The target is a DnaA N-terminal domain-containing protein from Paracoccaceae.

Target sequence: MQSVKPVGVQAASRKYDLLSALAAHGLAGDRATQTRTLRLMALITTRYNWQRDELCVGQREIARLWSCDERTVKREMARLRAAGWLVQKTRGSRGRISTYRLDTLQIAEDTRPCWPLIGEDFVARLGGRPPEPDPAGKVVPLRPAVSLPEEAEGVWGRARAILSEEQPAIFRAWLARLTEVESGQGTLVLSAPSAFCQSYIATHLIQALTAAVRRADPSLARVEVIH

Starting binder sequence: NELLEEAIKALQEFKAAAKEGDKKGALDALDEFIDLLLDLVFEYEDEPEQLRIIFNQLYPELFKILAGVKGLEEFAEEAETFNAIGERLENQ

The predicted pose of the binder on its target:
Amino acid sequence: MQSVKPVGVQAASRKYDLLSALAAHGLAGDRATQTRTLRLMALITTRYNWQRDELCVGQREIARLWSCDERTVKREMARLRAAGWLVQKTRGSRGRISTYRLDTLQIAEDTRPCWPLIGEDFVARLGGRPPEPDPAGKVVPLRPAVSLPEEAEGVWGRARAILSEEQPAIFRAWLARLTEVESGQGTLVLSAPSAFCQSYIATHLIQALTAAVRRADPSLARVEVIH
Amino acid sequence: NELLEEAIKALQEFKAAAKEGDKKGALDALDEFIDLLLDLVFEYEDEPEQLRIIFNQLYPELFKILAGVKGLEEFAEEAETFNAIGERLENQ
């Protein structure tokens, strides 16, 4: 009936665990991610009603809290909703303010790769996994699975560096989440996280993407984006 | 559905503003479209098949309009939001 499954931050005493996970996630990300997570943390600590499981605050008040203009508030709130971290409870109309709740399960899932950076007791507490053996065990593969992001290597890794430096906004918006599937036969195949992303890149960005890839490896003539 | 009609209207406003080179109007209309899109996701969260039908109506028009737009950097922030929405829909 009620919470069929406990979430790591479901207990009210777990507010600090939620904030720690968000902080680690933000610090591991790019500048936009850091700012967005810090802004969400500010909403949580100053405006979130934990007993009602509700955030009810107008755009003007958020703008004051975040020290930014209201257009920025609208854009960043939409991003938090699109991520599924804020879920609308009531839609505002005729001067009424929309209300939201936190989806702490979604936040936990999205921040989970960063939990080892906080500590093993944090991972055990929120993930429910058994305690690890004594750290006197010399070989501990704690990082490898989470930081197997050697996605920074190879041709795509070099192309990412070029795009990130020269076109950071476009890279962040469209290209950062592409992953290499294969390279060979003069073609680099990248996978997009959604059909919308794939279609947009193929329509608008394929020439810039190909140019960066060719600078990273002149033997490649083409880039294909699949979903 | 009134949300869908409003979303289509916002998309047509985006098209008109983009065609006229009205950058501020285009961004405002696109922000409104994104808000309405998120409202549709909320409205149909328990009806994923209906939500896919709605998005199949909206996304082709959006792609067509975007194919004619210059200045891709102006849409970077909105693009991140579109991508996040798209990813959630693909994972449903």

Every structure and every change in binding described here is a computed prediction, not a measurement.

Problem: Is there any binding benefit from L38V and N83H in the starting binder?

Solution: None. They are predicted to be a large liability, and the mutant has no reliable placement on the target. Binder L38 originally rests against target A78, R81 and A82, while binder N83 hydrogen-bonds to the target's A173 backbone and touches W174. Valine may fall short, or the histidine ring may fit poorly.

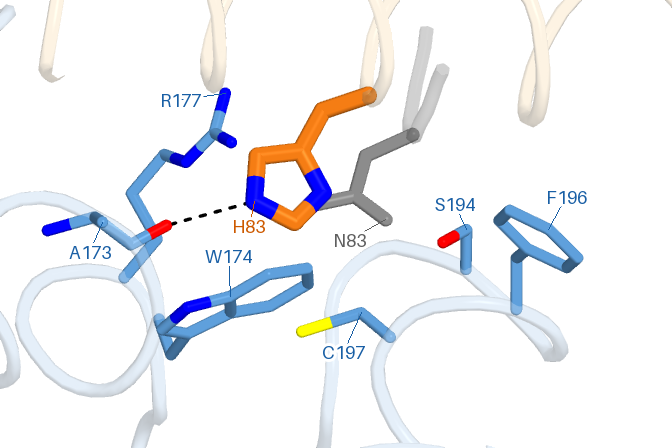
N83H near target A173 and W174, with the old side chain gray, the new one orange and target residues blue. Throughout, dashed lines are the polar contacts of just the one model drawn; a bond that most other predictions lack is treated as absent in the text.

Problem: If we introduce D35S and E80P, does binding go down?

Solution: Yes, predicted binding drops sharply, and the docking becomes uncertain. Both substitutions remove acids paired with positive target residues: D35 with K74, and E80 with R79 and R172. Proline may also distort the binder's fourth helix.

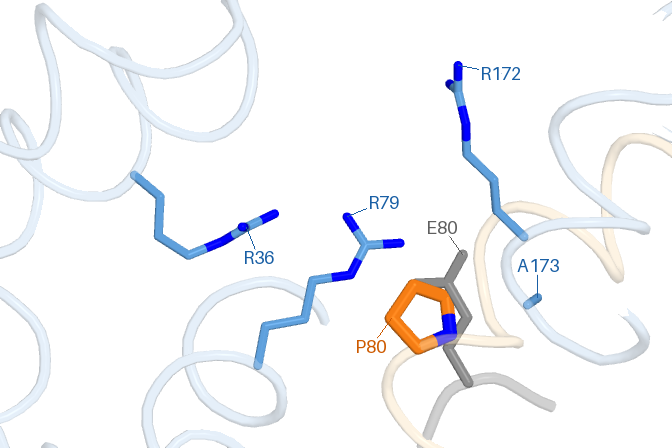
E80P near target R79, R172 and A173.

Problem: Do L62H and N83L strengthen binding?

Solution: No, it is predicted to get much weaker, with no dependable complex. Leucine's side chain cannot replace N83's hydrogen bond to target A173. Binder L62 has no lasting target contact, though a polar residue there could disturb the binder's own packing.

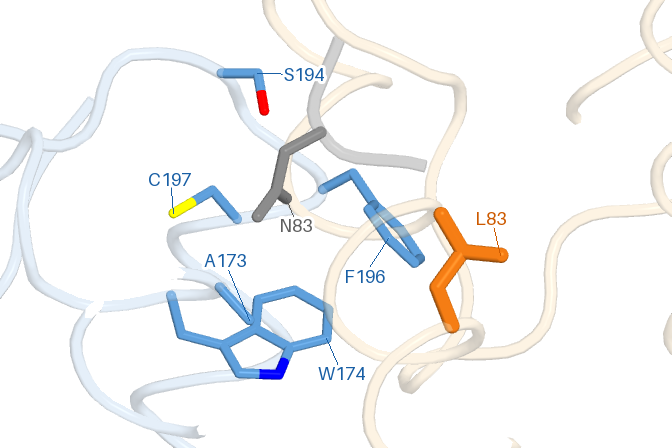
N83L overlaid on the earlier design's pose, near target A173 and W174.

Problem: Could F63K and I85A boost affinity?

Solution: No, they likely reduce it greatly, and the model cannot settle on a binding position. Binder F63 lies against target F196, and binder I85 against target A82. Adding charge at one and shrinking the other plausibly costs hydrophobic packing.

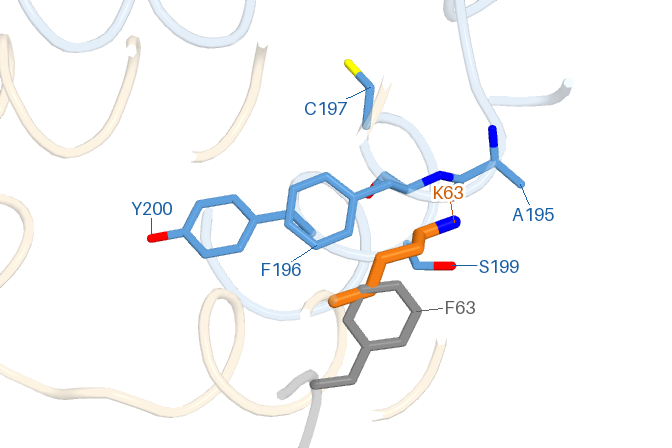
F63K overlaid on the earlier design's pose, near target F196 and Y200.

Problem: Do E73V and T81Q bring about stronger binding than the starting design's?

Solution: No, modelled binding weakens greatly, leaving the binder's placement in doubt. Binder T81 sits against target A78, where a longer glutamine may not fit. Binder E73 makes no persistent contact, but valine's poor helix-forming tendency could also matter.

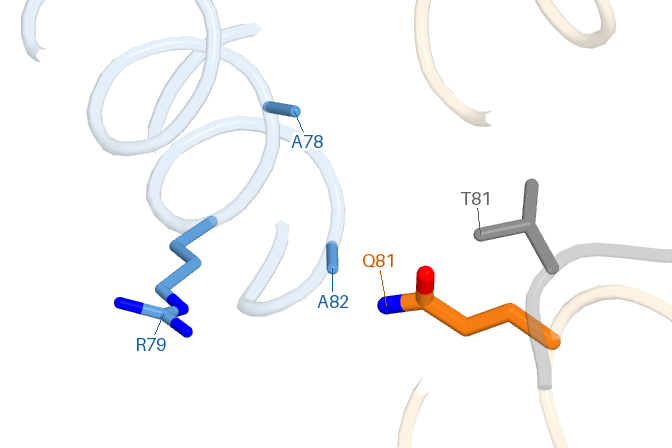
T81Q near target A78, R79 and A82.

Problem: Is there any binding benefit from Q12E and L72P?

Solution: Yes, a predicted benefit, and this mutant becomes the best design so far. Binder position 12 has no regular target contact either way, and P72 only grazes target I170, which L72 packed against. Binder A67 gains packing with target H204, and binder D35 with target K74, while binder E78 loses its salt bridge to target R71. These shifts do not clearly explain the gain.

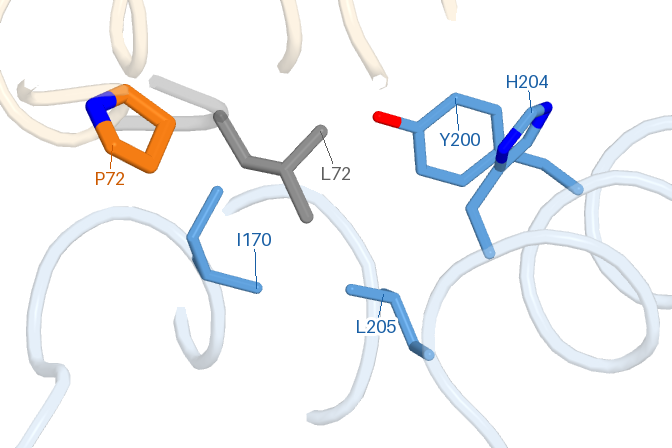
L72P near target I170, Y200 and H204.

Problem: If we add E32D and A76I, does binding go down?

Solution: Yes, it drops in the prediction. Binder D32 keeps the salt bridge to target K74. Binder position 76 trades target A169 for A173, and binder A79 loses contact with target W174. The bulkier isoleucine may nudge the fourth helix out of place.

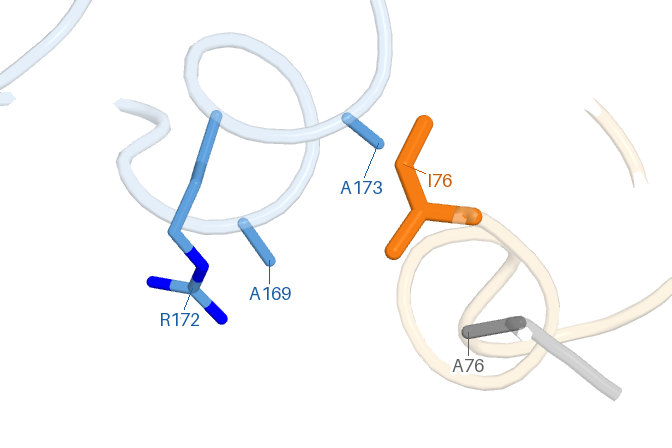
A76I near target A169, R172 and A173.

Problem: Do L3K and E90D strengthen binding?

Solution: No, computed binding gets far weaker, and no trustworthy arrangement emerges. Binder L3 touches target R91, which could repel a lysine. Binder E90 contacts target S194 and hydrogen-bonds to the A195 backbone, a reach the shorter aspartate may lack.

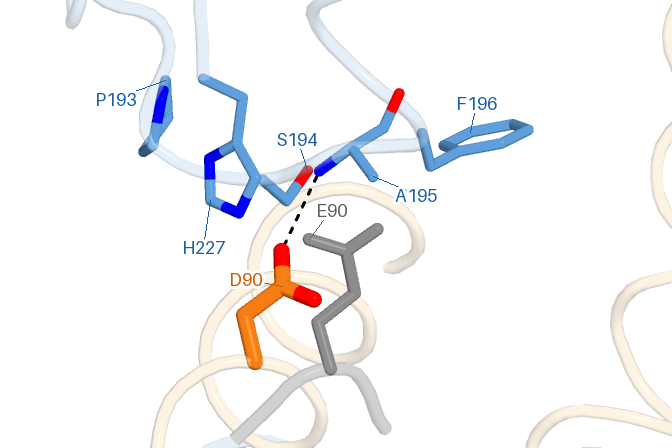
E90D near target S194, A195 and H227.

Problem: Could F82M and R88H boost affinity?

Solution: No, they likely cut it severely, and the complex is no longer well defined. Binder F82 only brushes target W174 and F196, but may support its own helix. Binder R88 hydrogen-bonds to the target's A82 backbone and leans on A83, contacts that histidine may be too short to keep.

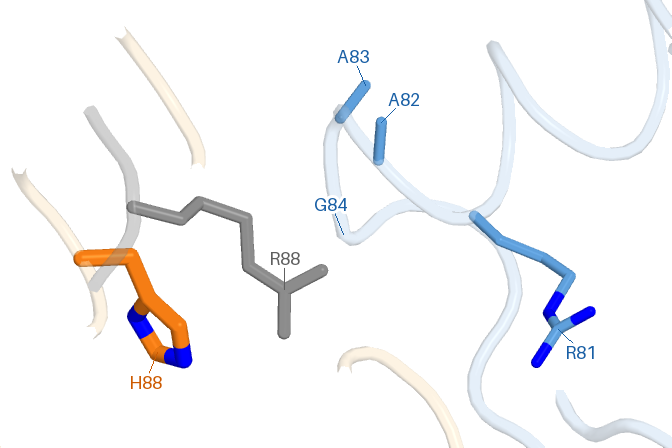
R88H overlaid on the earlier design's pose, near target A82, A83 and G84.

Problem: Do K24R and A84I bring about stronger binding than the best design so far?

Solution: Yes, much stronger binding is predicted, and both are carried forward. Binder A84 scarcely reached target A82, whereas I84 packs against both A82 and R79, and binder E80 gains packing on R79 too. Binder position 24 goes from no stable contact to lying near the like-charged target R71. Filling space with isoleucine seems the likelier cause, though it is not tested alone.

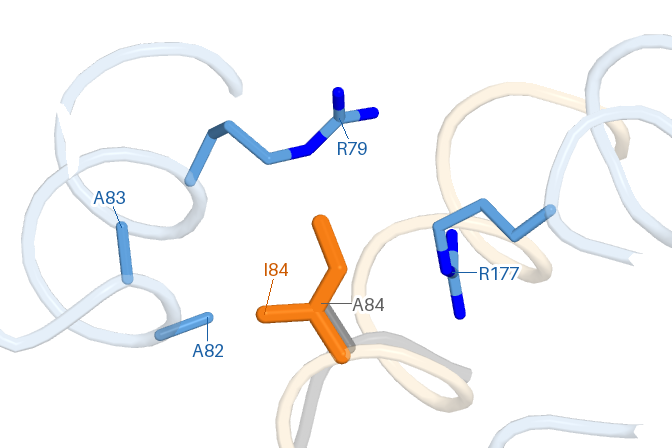
A84I near target R79 and A82.

Problem: Is there any binding benefit from L38M and E73S?

Solution: None. The pair is a major predicted liability. Binder M38 keeps target R81 and A82 but loses A78, and binder E80 and I84 both lose their packing on target R79. Position 73 only skims the target before and after. As with the earlier valine, the replacement may fill this site less well than leucine.

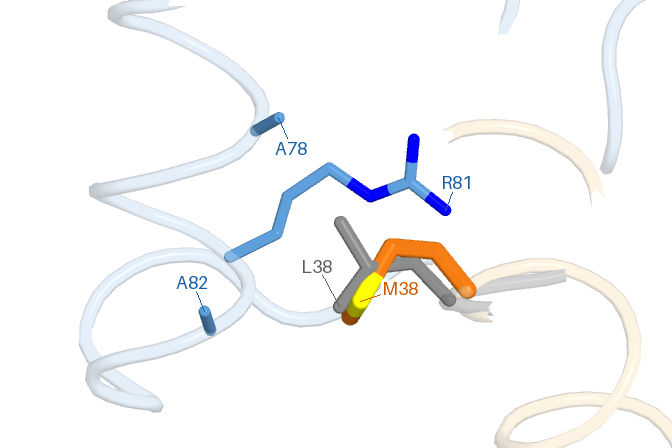
L38M near target A78, R81 and A82.

Problem: If we introduce E32D and F42Q, does binding go down?

Solution: No, predicted binding goes up, making this the best design so far. Binder Q42 keeps phenylalanine's packing against target Q88 and adds a hydrogen bond to its backbone, which suits an exposed strand. Binder D32 again preserves the salt bridge to target K74. Since E32D also appears in a weaker mutant, the new hydrogen bond is the more plausible explanation.

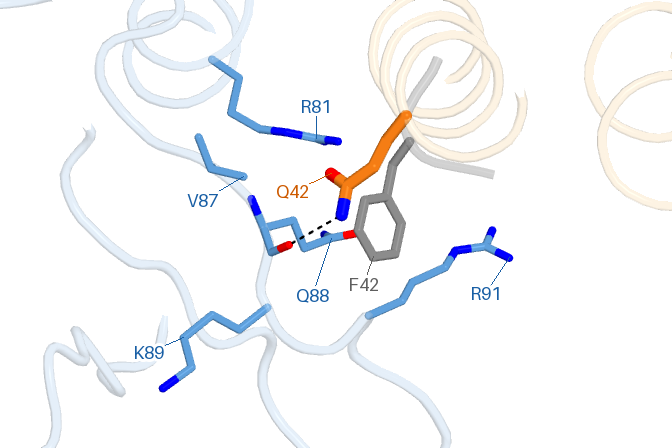
F42Q near target V87, Q88 and K89.

Problem: Do D39N and F63L strengthen binding?

Solution: No, it is expected to get weaker. Binder D39 forms salt bridges with target R81 and R91, while neutral N39 only hydrogen-bonds to R81. Binder L63 still meets target F196 and Y200 but loses W174. Lost charge, lost aromatic surface or both could be responsible.

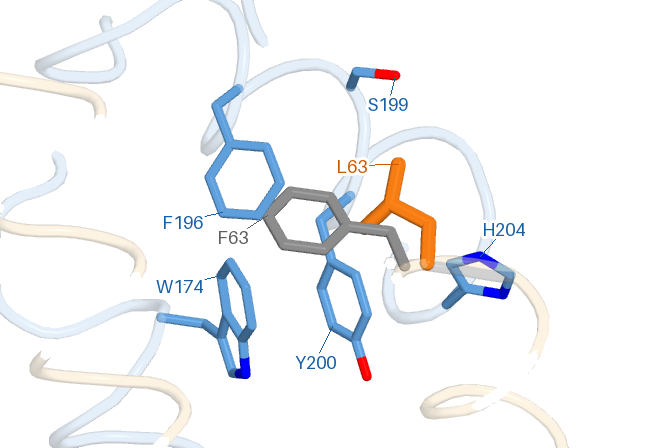
F63L near target W174, F196 and Y200.

Problem: Could E78Q and A79L boost affinity?

Solution: No, they likely lower it a great deal, and the model finds no convincing fit. Glutamine removes the charge pairing binder E78 with target R75. Binder A79 already touches target W174, so leucine may crowd that ring.

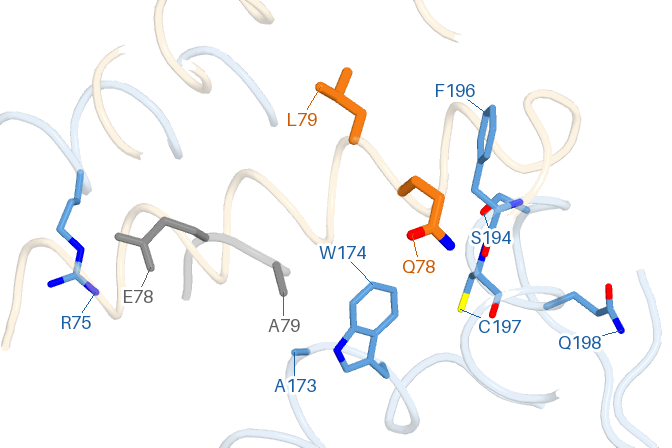
E78Q and A79L overlaid on the earlier design's pose, near target R75 and W174.

Problem: Do E43Q and N83A bring about stronger binding than the best design so far?

Solution: No, predicted binding weakens. Binder position 43 has no consistent target contact in either form. Binder A83 touches target A173 and W174 but gives up the backbone hydrogen bond, and binder F63 shifts from target F196 toward I170. All the replacements tried for N83 occur in weaker mutants, suggesting that its amide matters, although none is tested alone.

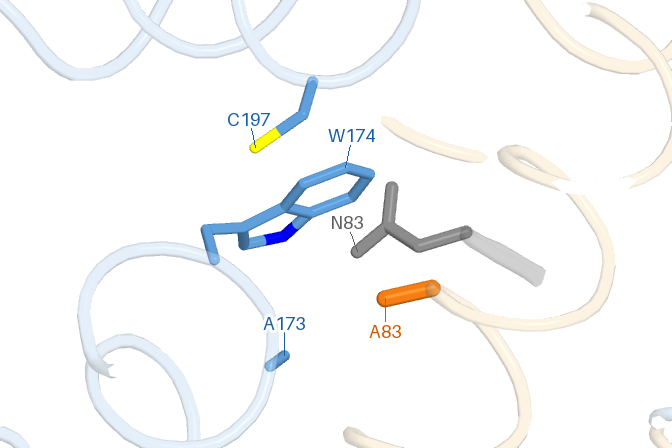
N83A near target A173, W174 and C197.

The best design overall carries Q12E, K24R, E32D, F42Q, L72P and A84I. It is predicted to bind far better than the start, with a confidently modelled interface.

Final binder sequence: NELLEEAIKALEEFKAAAKEGDKRGALDALDDFIDLLLDLVQEYEDEPEQLRIIFNQLYPELFKILAGVKGPEEFAEEAETFNIIGERLENQ

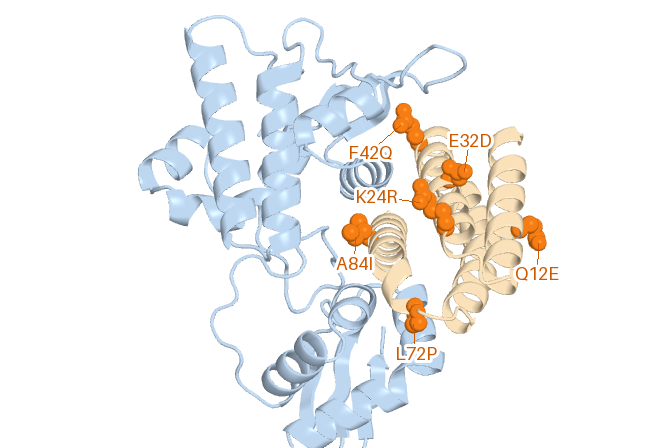
The final complex, with the target pale blue, the binder pale orange and side chains that differ from the start as orange spheres.

The predictions favor a binder whose second and fourth helices meet the target's positive residues with acids: D32 and D35 for target K74, D39 for R81 and R91, E78 for R75, and E80 for R79 and R172. They also favor well-fitted hydrophobic side chains, with binder L38, I84 and I85 around target A82, and binder F63 against target W174, F196 and Y200. Binder Q42, N83, R88 and E90 supply hydrogen bonds to the target backbone at Q88, A173, A82 and A195, respectively.

Because substitutions come in pairs, each preference remains an inference. With that caution, the predictions argue against neutralizing those acids, replacing L38, F63 or N83, shortening R88 or E90, and adding bulk at binder positions 76, 79 or 81.